The target was uS10, a protein of the small ribosomal subunit, from Mycoplasma. The site combined a helical surface with a neighbouring strand and a proline-containing loop, and the binder was a nanobody. Nothing was tested at the bench: all structures and effects on binding were model predictions.

Target sequence: MAKVTIKVKAFEASLVDAAALKIVETAKAAGAKVSGPVPLPTKREVFTVLKSVHVNKKSREQFEIRTNKRLIKLAEVSAELMDKLQRLNLPSGVKVEVINK

Starting nanobody: EVQLQASGGGFVQPGGSLRLSCAASGATSGFIIMGWFRQAPGKEREFVSAISVSDGDRHYYADSVKGRFTISRDNSKNTVYLQMNSLRAEDTATYYCAWLEVDPSGSSYLYWGQGTQVTVSS

Structure prediction before any mutation:
Amino acid sequence: MAKVTIKVKAFEASLVDAAALKIVETAKAAGAKVSGPVPLPTKREVFTVLKSVHVNKKSREQFEIRTNKRLIKLAEVSAELMDKLQRLNLPSGVKVEVINK
Amino acid sequence: EVQLQASGGGFVQPGGSLRLSCAASGATSGFIIMGWFRQAPGKEREFVSAISVSDGDRHYYADSVKGRFTISRDNSKNTVYLQMNSLRAEDTATYYCAWLEVDPSGSSYLYWGQGTQVTVSS
């Protein structure tokens, strides 16, 4: 039986949490042991831009992008479960990284 | 230990509406994700909707129900709702609420309510 670590990433917390719920439900229904989803530190990227080229030069604005991450560890993963996880219909904008360790 | 009570199912004609509710008791502190799944006879259980306990109004829906179903939560009552509009025959299923809790050690607990039957038929 394999052990698998899954990282789920999205710019919106609701997307990452919905994906995590689907993964956990699928794994538990297949009899795997599940740990998580554990929140990992949110990655923040901050960008500074001028608000407009037609506005007074004193105008500035900061934007931030947050990458929400969840870690899920699975044990006792069957080949059938692995296939289901690869076929799982996840929200657009969700990135999933599968680590076989 | 979390106990979930789901209600609001019933018989409705196509195009009709139903509102499901799921009340949680015995909740502990920790990370919580709430959602709805459904299962039609002879089919695998499928995801319907989820709601995050984080800030914001963001919710997620399966493509088959997007635009017709709305999930919401009443924080003061520990209750999640699924408003189902424009119901179709293919929405006929037993609907289960789900409560995913992760304790501080990282242990994952998935609790299920008893199913509530939704039948959409002419």
């Amino acid at each position: 039986m394999a052990k698998v670590t899954i990282k789920v990433k999205a710019f919106e917390a609701s997307l990452v949490d919905a994906a995590a719920l689907k993964i956990v439900e699928t794994a538990k229904a297949a009899g795997a042991k599940v740990s998580g989803p554990v929140p990992l530190p949110t990655k923040r990227e901050v960008f500074t831009v001028l608000k407009s080229v037609h506005v007074n030069k004193k105008s500035r604005e900061q934007f931030e992008i947050r990458t929400n991450k969840r870690l899920i560890k699975l044990a006792e993963v069957s080949a059938e479960l692995m296939d289901k996880l690869q076929r799982l219909n996840l929200p657009s904008g969700v990135k999933v990284e599968v680590i076989n360790k | 230990e979390v106990q979930l009570q789901a209600s609001g199912g019933g018989f409705v004609q196509p195009g009709g509406s139903l509102r499901l509710s799921c009340a949680a008791s015995g909740a502990t502190s920790g990370f919580i994700i709430m959602g709805w799944f459904r299962q039609a006879p002879g089919k695998e259980r499928e995801f319907v909707s989820a709601i995050s306990v984080s800030d914001g109004d963001r919710h997620y829906y399966a493509d088959s129900v997007k635009g017709r179903f709305t999930i919401s939560r009443d924080n003061s009552k520990n209750t999640v709702y699924l408003q189902m509009n424009s119901l179709r025959a293919e929405d006929t299923a037993t609907y289960y609420c789900a409560w995913l809790e992760v304790d501080p050690s990282g242990s994952s607990y998935l609790y299920w309510g008893q199913g509530t039957q939704v039948t959409v038929s002419s």

Residues are numbered sequentially along each chain, not by an antibody scheme. At the outset, binder I33, F37 and L100 gathered around the target's helical L21, flanked by a hydrogen bond from binder S52 to target D17 and a salt bridge from binder R45 to target E25. CDR3 ran along target V34–P37. Each variant was made from the best design so far, the incumbent, and compared with it.

## Variant 1: F31M/V53N/S107E

F31M/V53N/S107E was predicted to improve binding. In CDR1, methionine kept the phenylalanine's contacts with target P37 and R70 but gave up P39. Neither position 53 in CDR2 nor 107 in CDR3 touched the target steadily, before or after, so the contacts did not explain the gain. All three mutations were carried forward.

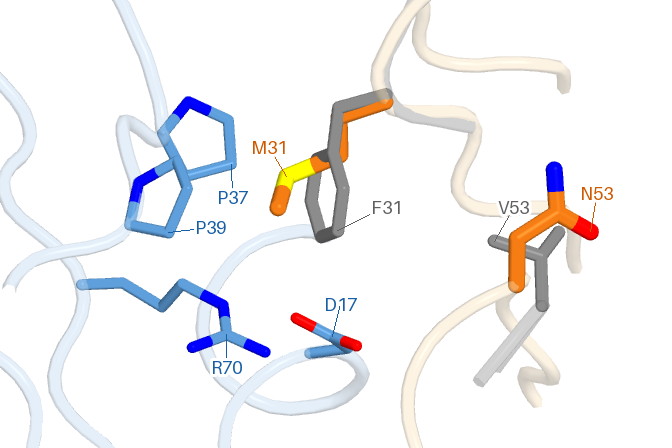
F31M and V53N near target D17, P37, P39 and R70, with old side chains gray, new ones orange and target residues blue. Throughout, dashed lines are the polar contacts of just the one model drawn; the text counts only contacts that most of the models share.

## Variant 2: E101K/S108G

E101K/S108G gave a large predicted loss, and no reliable complex could be modelled. In CDR3, E101 had made no lasting contact, whereas S108 had hydrogen-bonded to target K28 and the backbone of V34 and G36. Glycine removed the hydroxyl and may have loosened the loop, though the charge reversal at 101 could also have contributed.

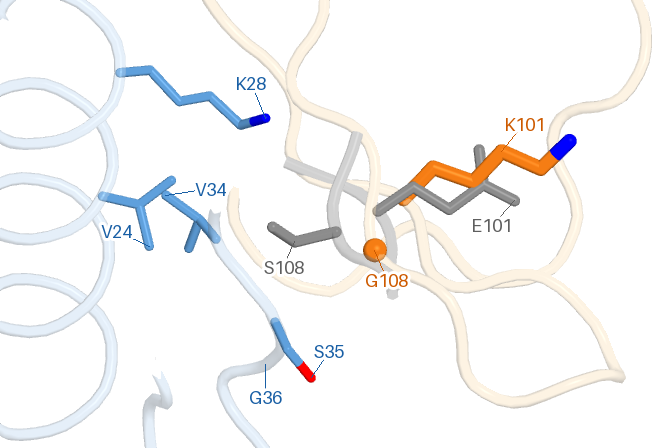
S108G and E101K overlaid on the earlier pose, near target K28 and V34–G36.

## Variant 3: R58K/L100M

R58K/L100M was predicted to bind more weakly. R58 in CDR2 had formed a salt bridge with target E12 and a hydrogen bond with S14; the shorter lysine only grazed them. Methionine at 100 retained the leucine's contacts with target L21, V24 and P37. The lost polar bonds offered one explanation, a more flexible side chain on that hydrophobic patch another.

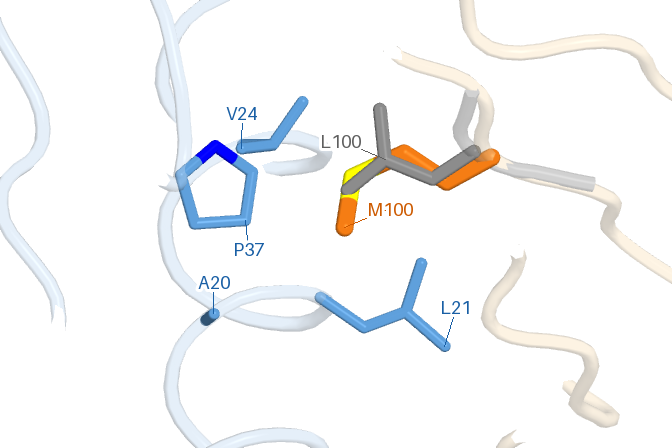
L100M beside target A20, L21, V24 and P37.

## Variant 4: M31F/I32V/S54L

For M31F/I32V/S54L, predicted affinity was lower. L54 in CDR2 settled against target P37 and R70, where M31 had been, while F31 made no steady contact and position 32 still made none. Binder Y60 gained target S14, but framework F37, R45 and F47 lost their contacts with target E25 and K22, salt bridge included. Leucine may have competed with residue 31 and tilted the nanobody.

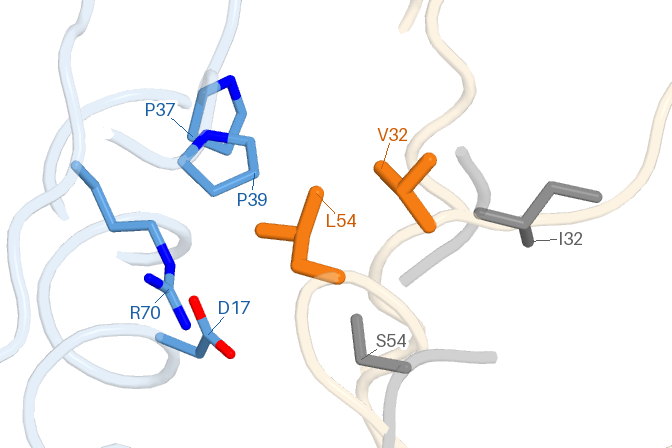
S54L and I32V near target P37 and R70, with the old binder overlaid on the new pose.

## Variant 5: I33G/G35E

I33G/G35E was expected to reduce affinity sharply and yielded no convincing pose. In CDR1, I33 had covered target D17 and L21, and G35 had just reached L21. The pair removed hydrophobic cover and put a charge near the target leucine, either of which could have been costly.

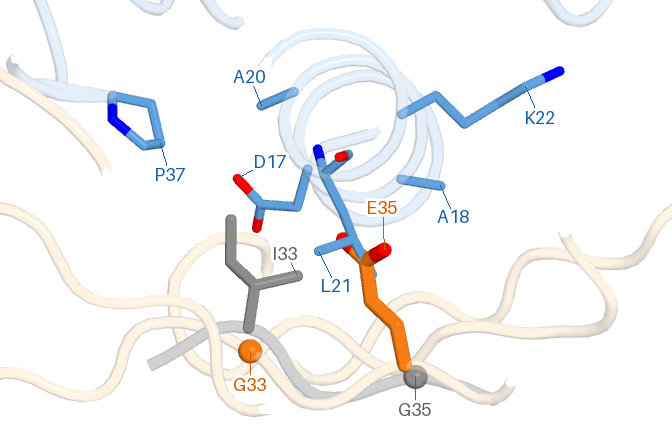
I33G and G35E overlaid on the earlier pose, near target D17, A18 and L21.

## Variant 6: M31F/V102T

M31F/V102T produced a predicted gain. F31 recovered target P39 alongside P37 and R70. In CDR3, threonine kept the valine's contacts with target G36 and P37 and added hydrogen bonds to their backbone, while binder S108 picked up target S35. Threonine has nearly the shape of valine, so it plausibly added a polar partner without disturbing the fit. The mutations could not be credited separately, and both entered the incumbent.

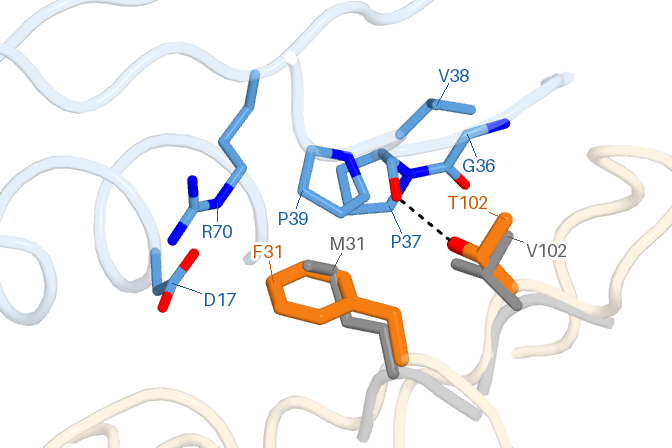
M31F and V102T with target G36, P37, P39 and R70.

## Variant 7: R58F/P104S

R58F/P104S was predicted to impair binding severely, leaving the pose unresolved. In this incumbent R58 only brushed target E12 and S14, and P104 in CDR3 had no stable contact. The contacts explained little, although replacing proline may have relaxed the loop.

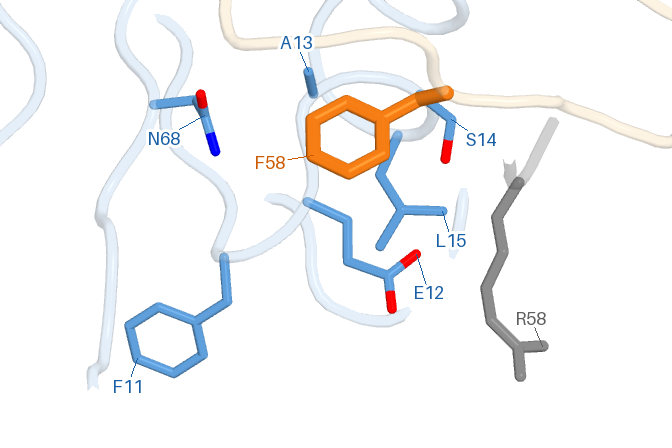
R58F overlaid on the earlier pose, near target E12, A13 and S14.

## Variant 8: R58F/Y109K

R58F/Y109K was expected to reduce affinity. F58 skimmed target S14 and no longer reached E12, while position 109 in CDR3 remained at the fringe of target K28. Binder T102 also stopped resting against target P37. These small shifts gave no clear cause, though phenylalanine could not offer the acidic E12 a complementary charge.

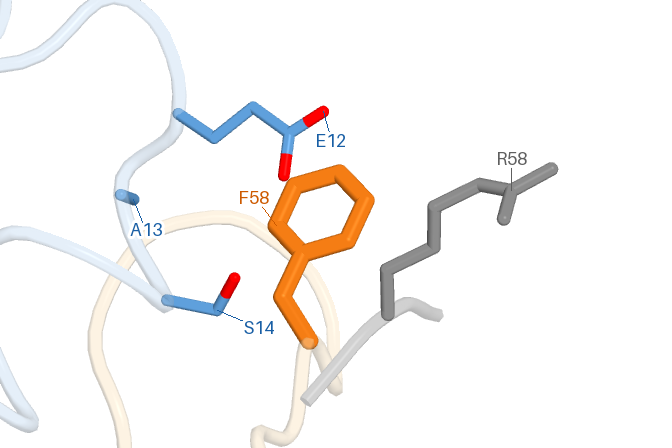
R58F beside target E12, A13 and S14.

## Variant 9: S108I/L110Q

S108I/L110Q brought a large predicted loss, with no dependable binding mode. S108 had nestled against target V34 and S35 and bonded to the G36 backbone; L110, also in CDR3, had lain against target E25 and K28. Isoleucine added bulk without a hydroxyl, and glutamine probably suited the hydrocarbon stems of those charged residues less well than leucine.

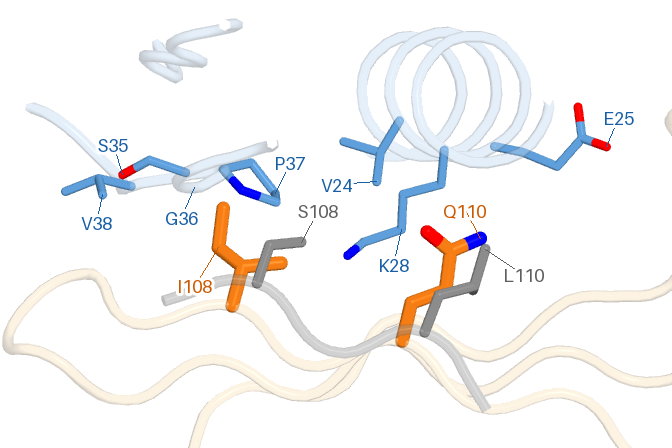
S108I and L110Q overlaid on the earlier pose, near target E25, K28, S35 and G36.

## Variant 10: S29F/R58F/T102V

S29F/R58F/T102V was predicted to bind far more weakly. Position 29 in CDR1 stayed out of steady contact, and F58 now leaned on target A13 and S14. V102 still touched target G36 and P37 but could not hydrogen-bond to their backbone. This fitted a role for the threonine hydroxyl without isolating it.

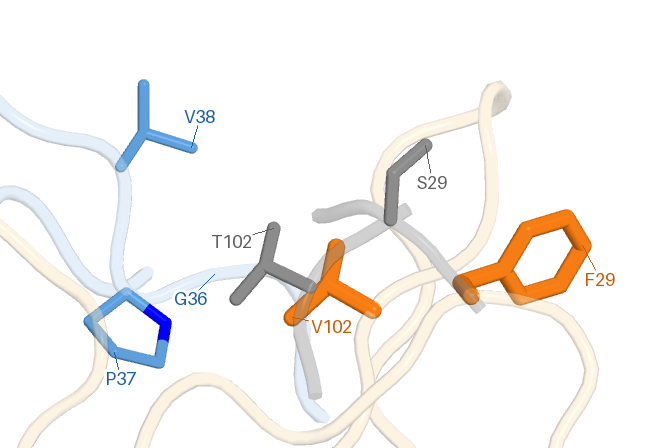
T102V and S29F, with target G36, P37 and V38.

## Variant 11: I33F/Y109D

With I33F/Y109D, predicted affinity was much lower and the placement uncertain. Y109 had been marginal to the interface, near target K28, whereas I33 had fitted against target D17 and L21. The larger ring may have crowded the helix, though an effect of the aspartate could not be excluded.

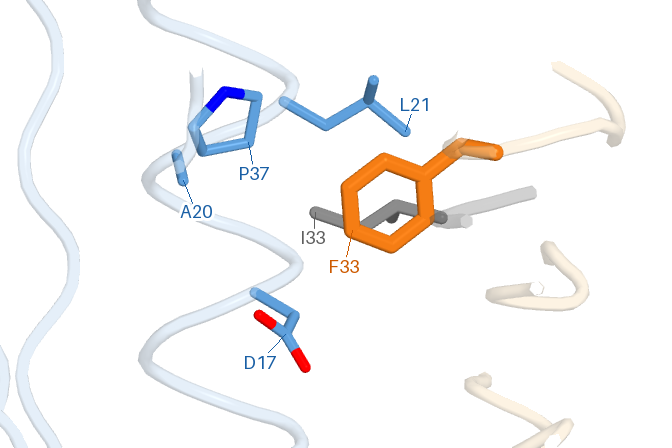
I33F beside target D17, A20, L21 and P37.

## Variant 12: S29F/S54R/R58F

S29F/S54R/R58F was predicted to impair binding greatly. Arginine at 54 traded the serine's hydrogen bond to target R70 for a salt bridge with target D17, but brought its positive charge close to R70, where repulsion may have offset the new bond. F58 again met target A13 and S14, F29 found no partner, and T102 lost its packing against target P37. Because S29F/R58F also appeared in variant 10, that pair might have contributed to both losses.

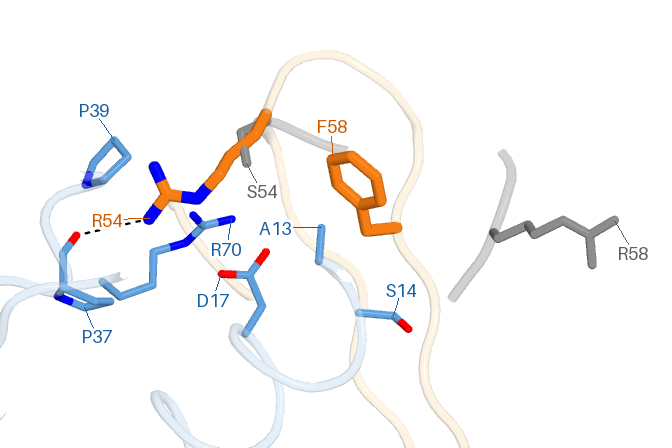
R58F and S54R near target A13, S14, D17 and R70, with the old binder overlaid on the new pose.

## Variant 13: A50K/S52K/T102H

A50K/S52K/T102H led to a large predicted loss and no trustworthy pose. In CDR2, A50 had sat against target A18 and S52 had hydrogen-bonded to target D17, while T102 had engaged the target loop. All three replacements were bulkier, and crowding probably outweighed any attraction between lysine and D17.

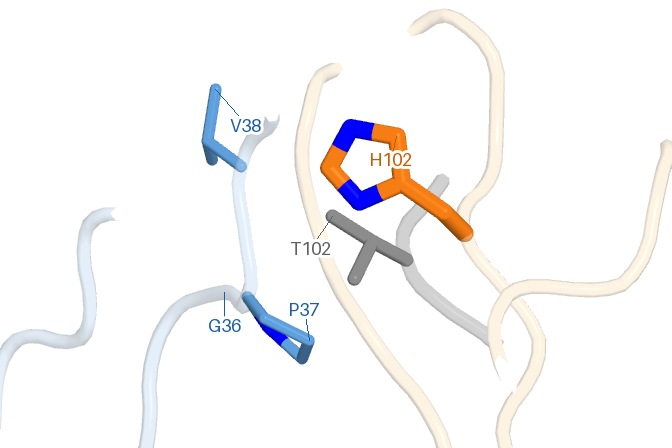
T102H overlaid on the earlier pose, near target G36, P37 and V38.

## Variant 14: S108W/L110V

S108W/L110V was expected to reduce affinity greatly, and the model could not settle on a complex. Tryptophan was probably too large for the serine's place beside target V34–G36, while the shorter valine may have fallen short of target E25 and K28.

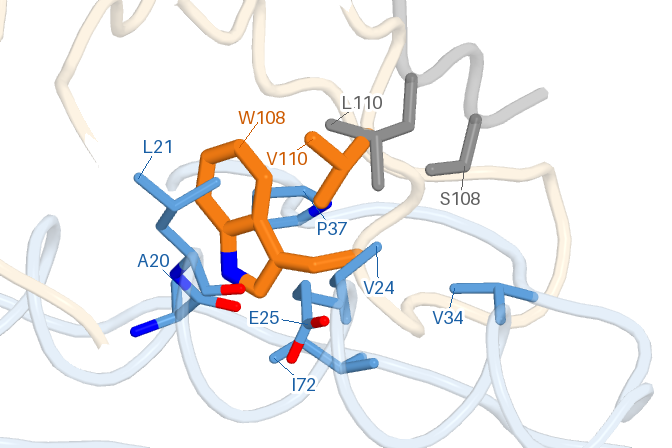
S108W and L110V overlaid on the earlier pose, near target V24, E25, V34 and P37.

## Variant 15: F31Y/Y109K

F31Y/Y109K was expected to enhance affinity. Tyrosine preserved the ring's contacts with target P37, P39 and R70, reached target D17, and hydrogen-bonded to both D17 and R70. K109 remained peripheral to target K28. T102 lost its packing against target P37, and binder G106 a hydrogen bond to target S35. Since Y109K had also accompanied a predicted loss in variant 8, the tyrosine hydroxyl was the likelier source of the gain, though it was not tested alone. Both mutations were retained.

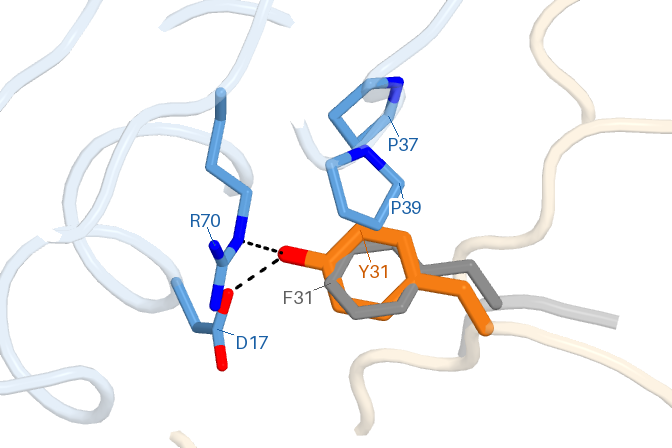
F31Y with target D17, P37, P39 and R70.

## Variant 16: S108Y/L110V

For S108Y/L110V, predicted affinity was far lower, and no credible pose emerged. S108 had hydrogen-bonded to target K28, V34 and G36, a close fit that tyrosine's ring probably disrupted despite its hydroxyl. L110V again shortened the side chain facing target E25 and K28, so the two effects remained entangled.

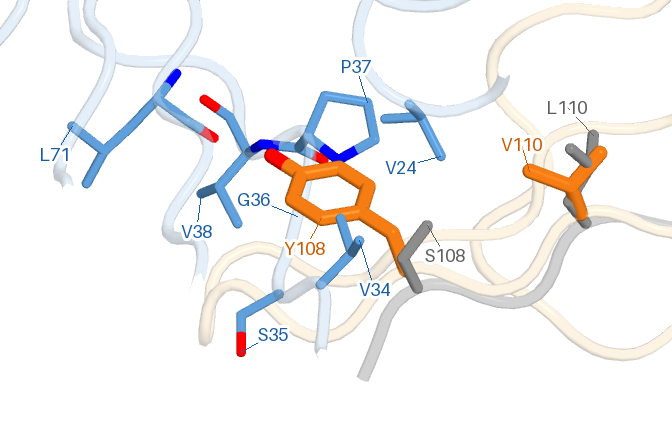
S108Y and L110V overlaid on the earlier pose, near target V34, S35 and G36.

## What the target favored

The best design was variant 15, which differed from the start by F31Y/V53N/V102T/S107E/Y109K. It was predicted to bind far more tightly than the starting nanobody, through a confidently modelled interface.

Final nanobody: EVQLQASGGGFVQPGGSLRLSCAASGATSGYIIMGWFRQAPGKEREFVSAISNSDGDRHYYADSVKGRFTISRDNSKNTVYLQMNSLRAEDTATYYCAWLETDPSGESKLYWGQGTQVTVSS

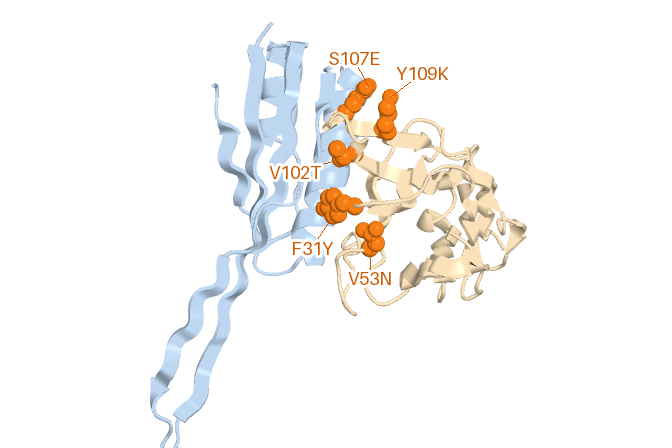
The final complex, with the target pale blue, the binder pale orange and side chains differing from the start as orange spheres.

The predictions favored a hydrophobic centre with compact polar groups around it. Binder I33, F37 and L100 covered target L21, A50 fitted against target A18, and F47 and Y60 extended the cover along the helix. L110 and W112 lay against target E25, while R45 and R58 formed salt bridges with target E25 and E12.

Hydroxyl-bearing side chains suited the edges: tyrosine at 31 and serine at 54 for the target's D17 and R70, serine at 52 for D17, and threonine at 102 and serine at 108 for its backbone around G36.

The predictions argued against enlarging binder positions 50, 52, 54 or 108, resizing I33, replacing R58 or L110, and placing positive charge beside target R70. Because mutations always came in groups, these preferences remained inferences about individual positions.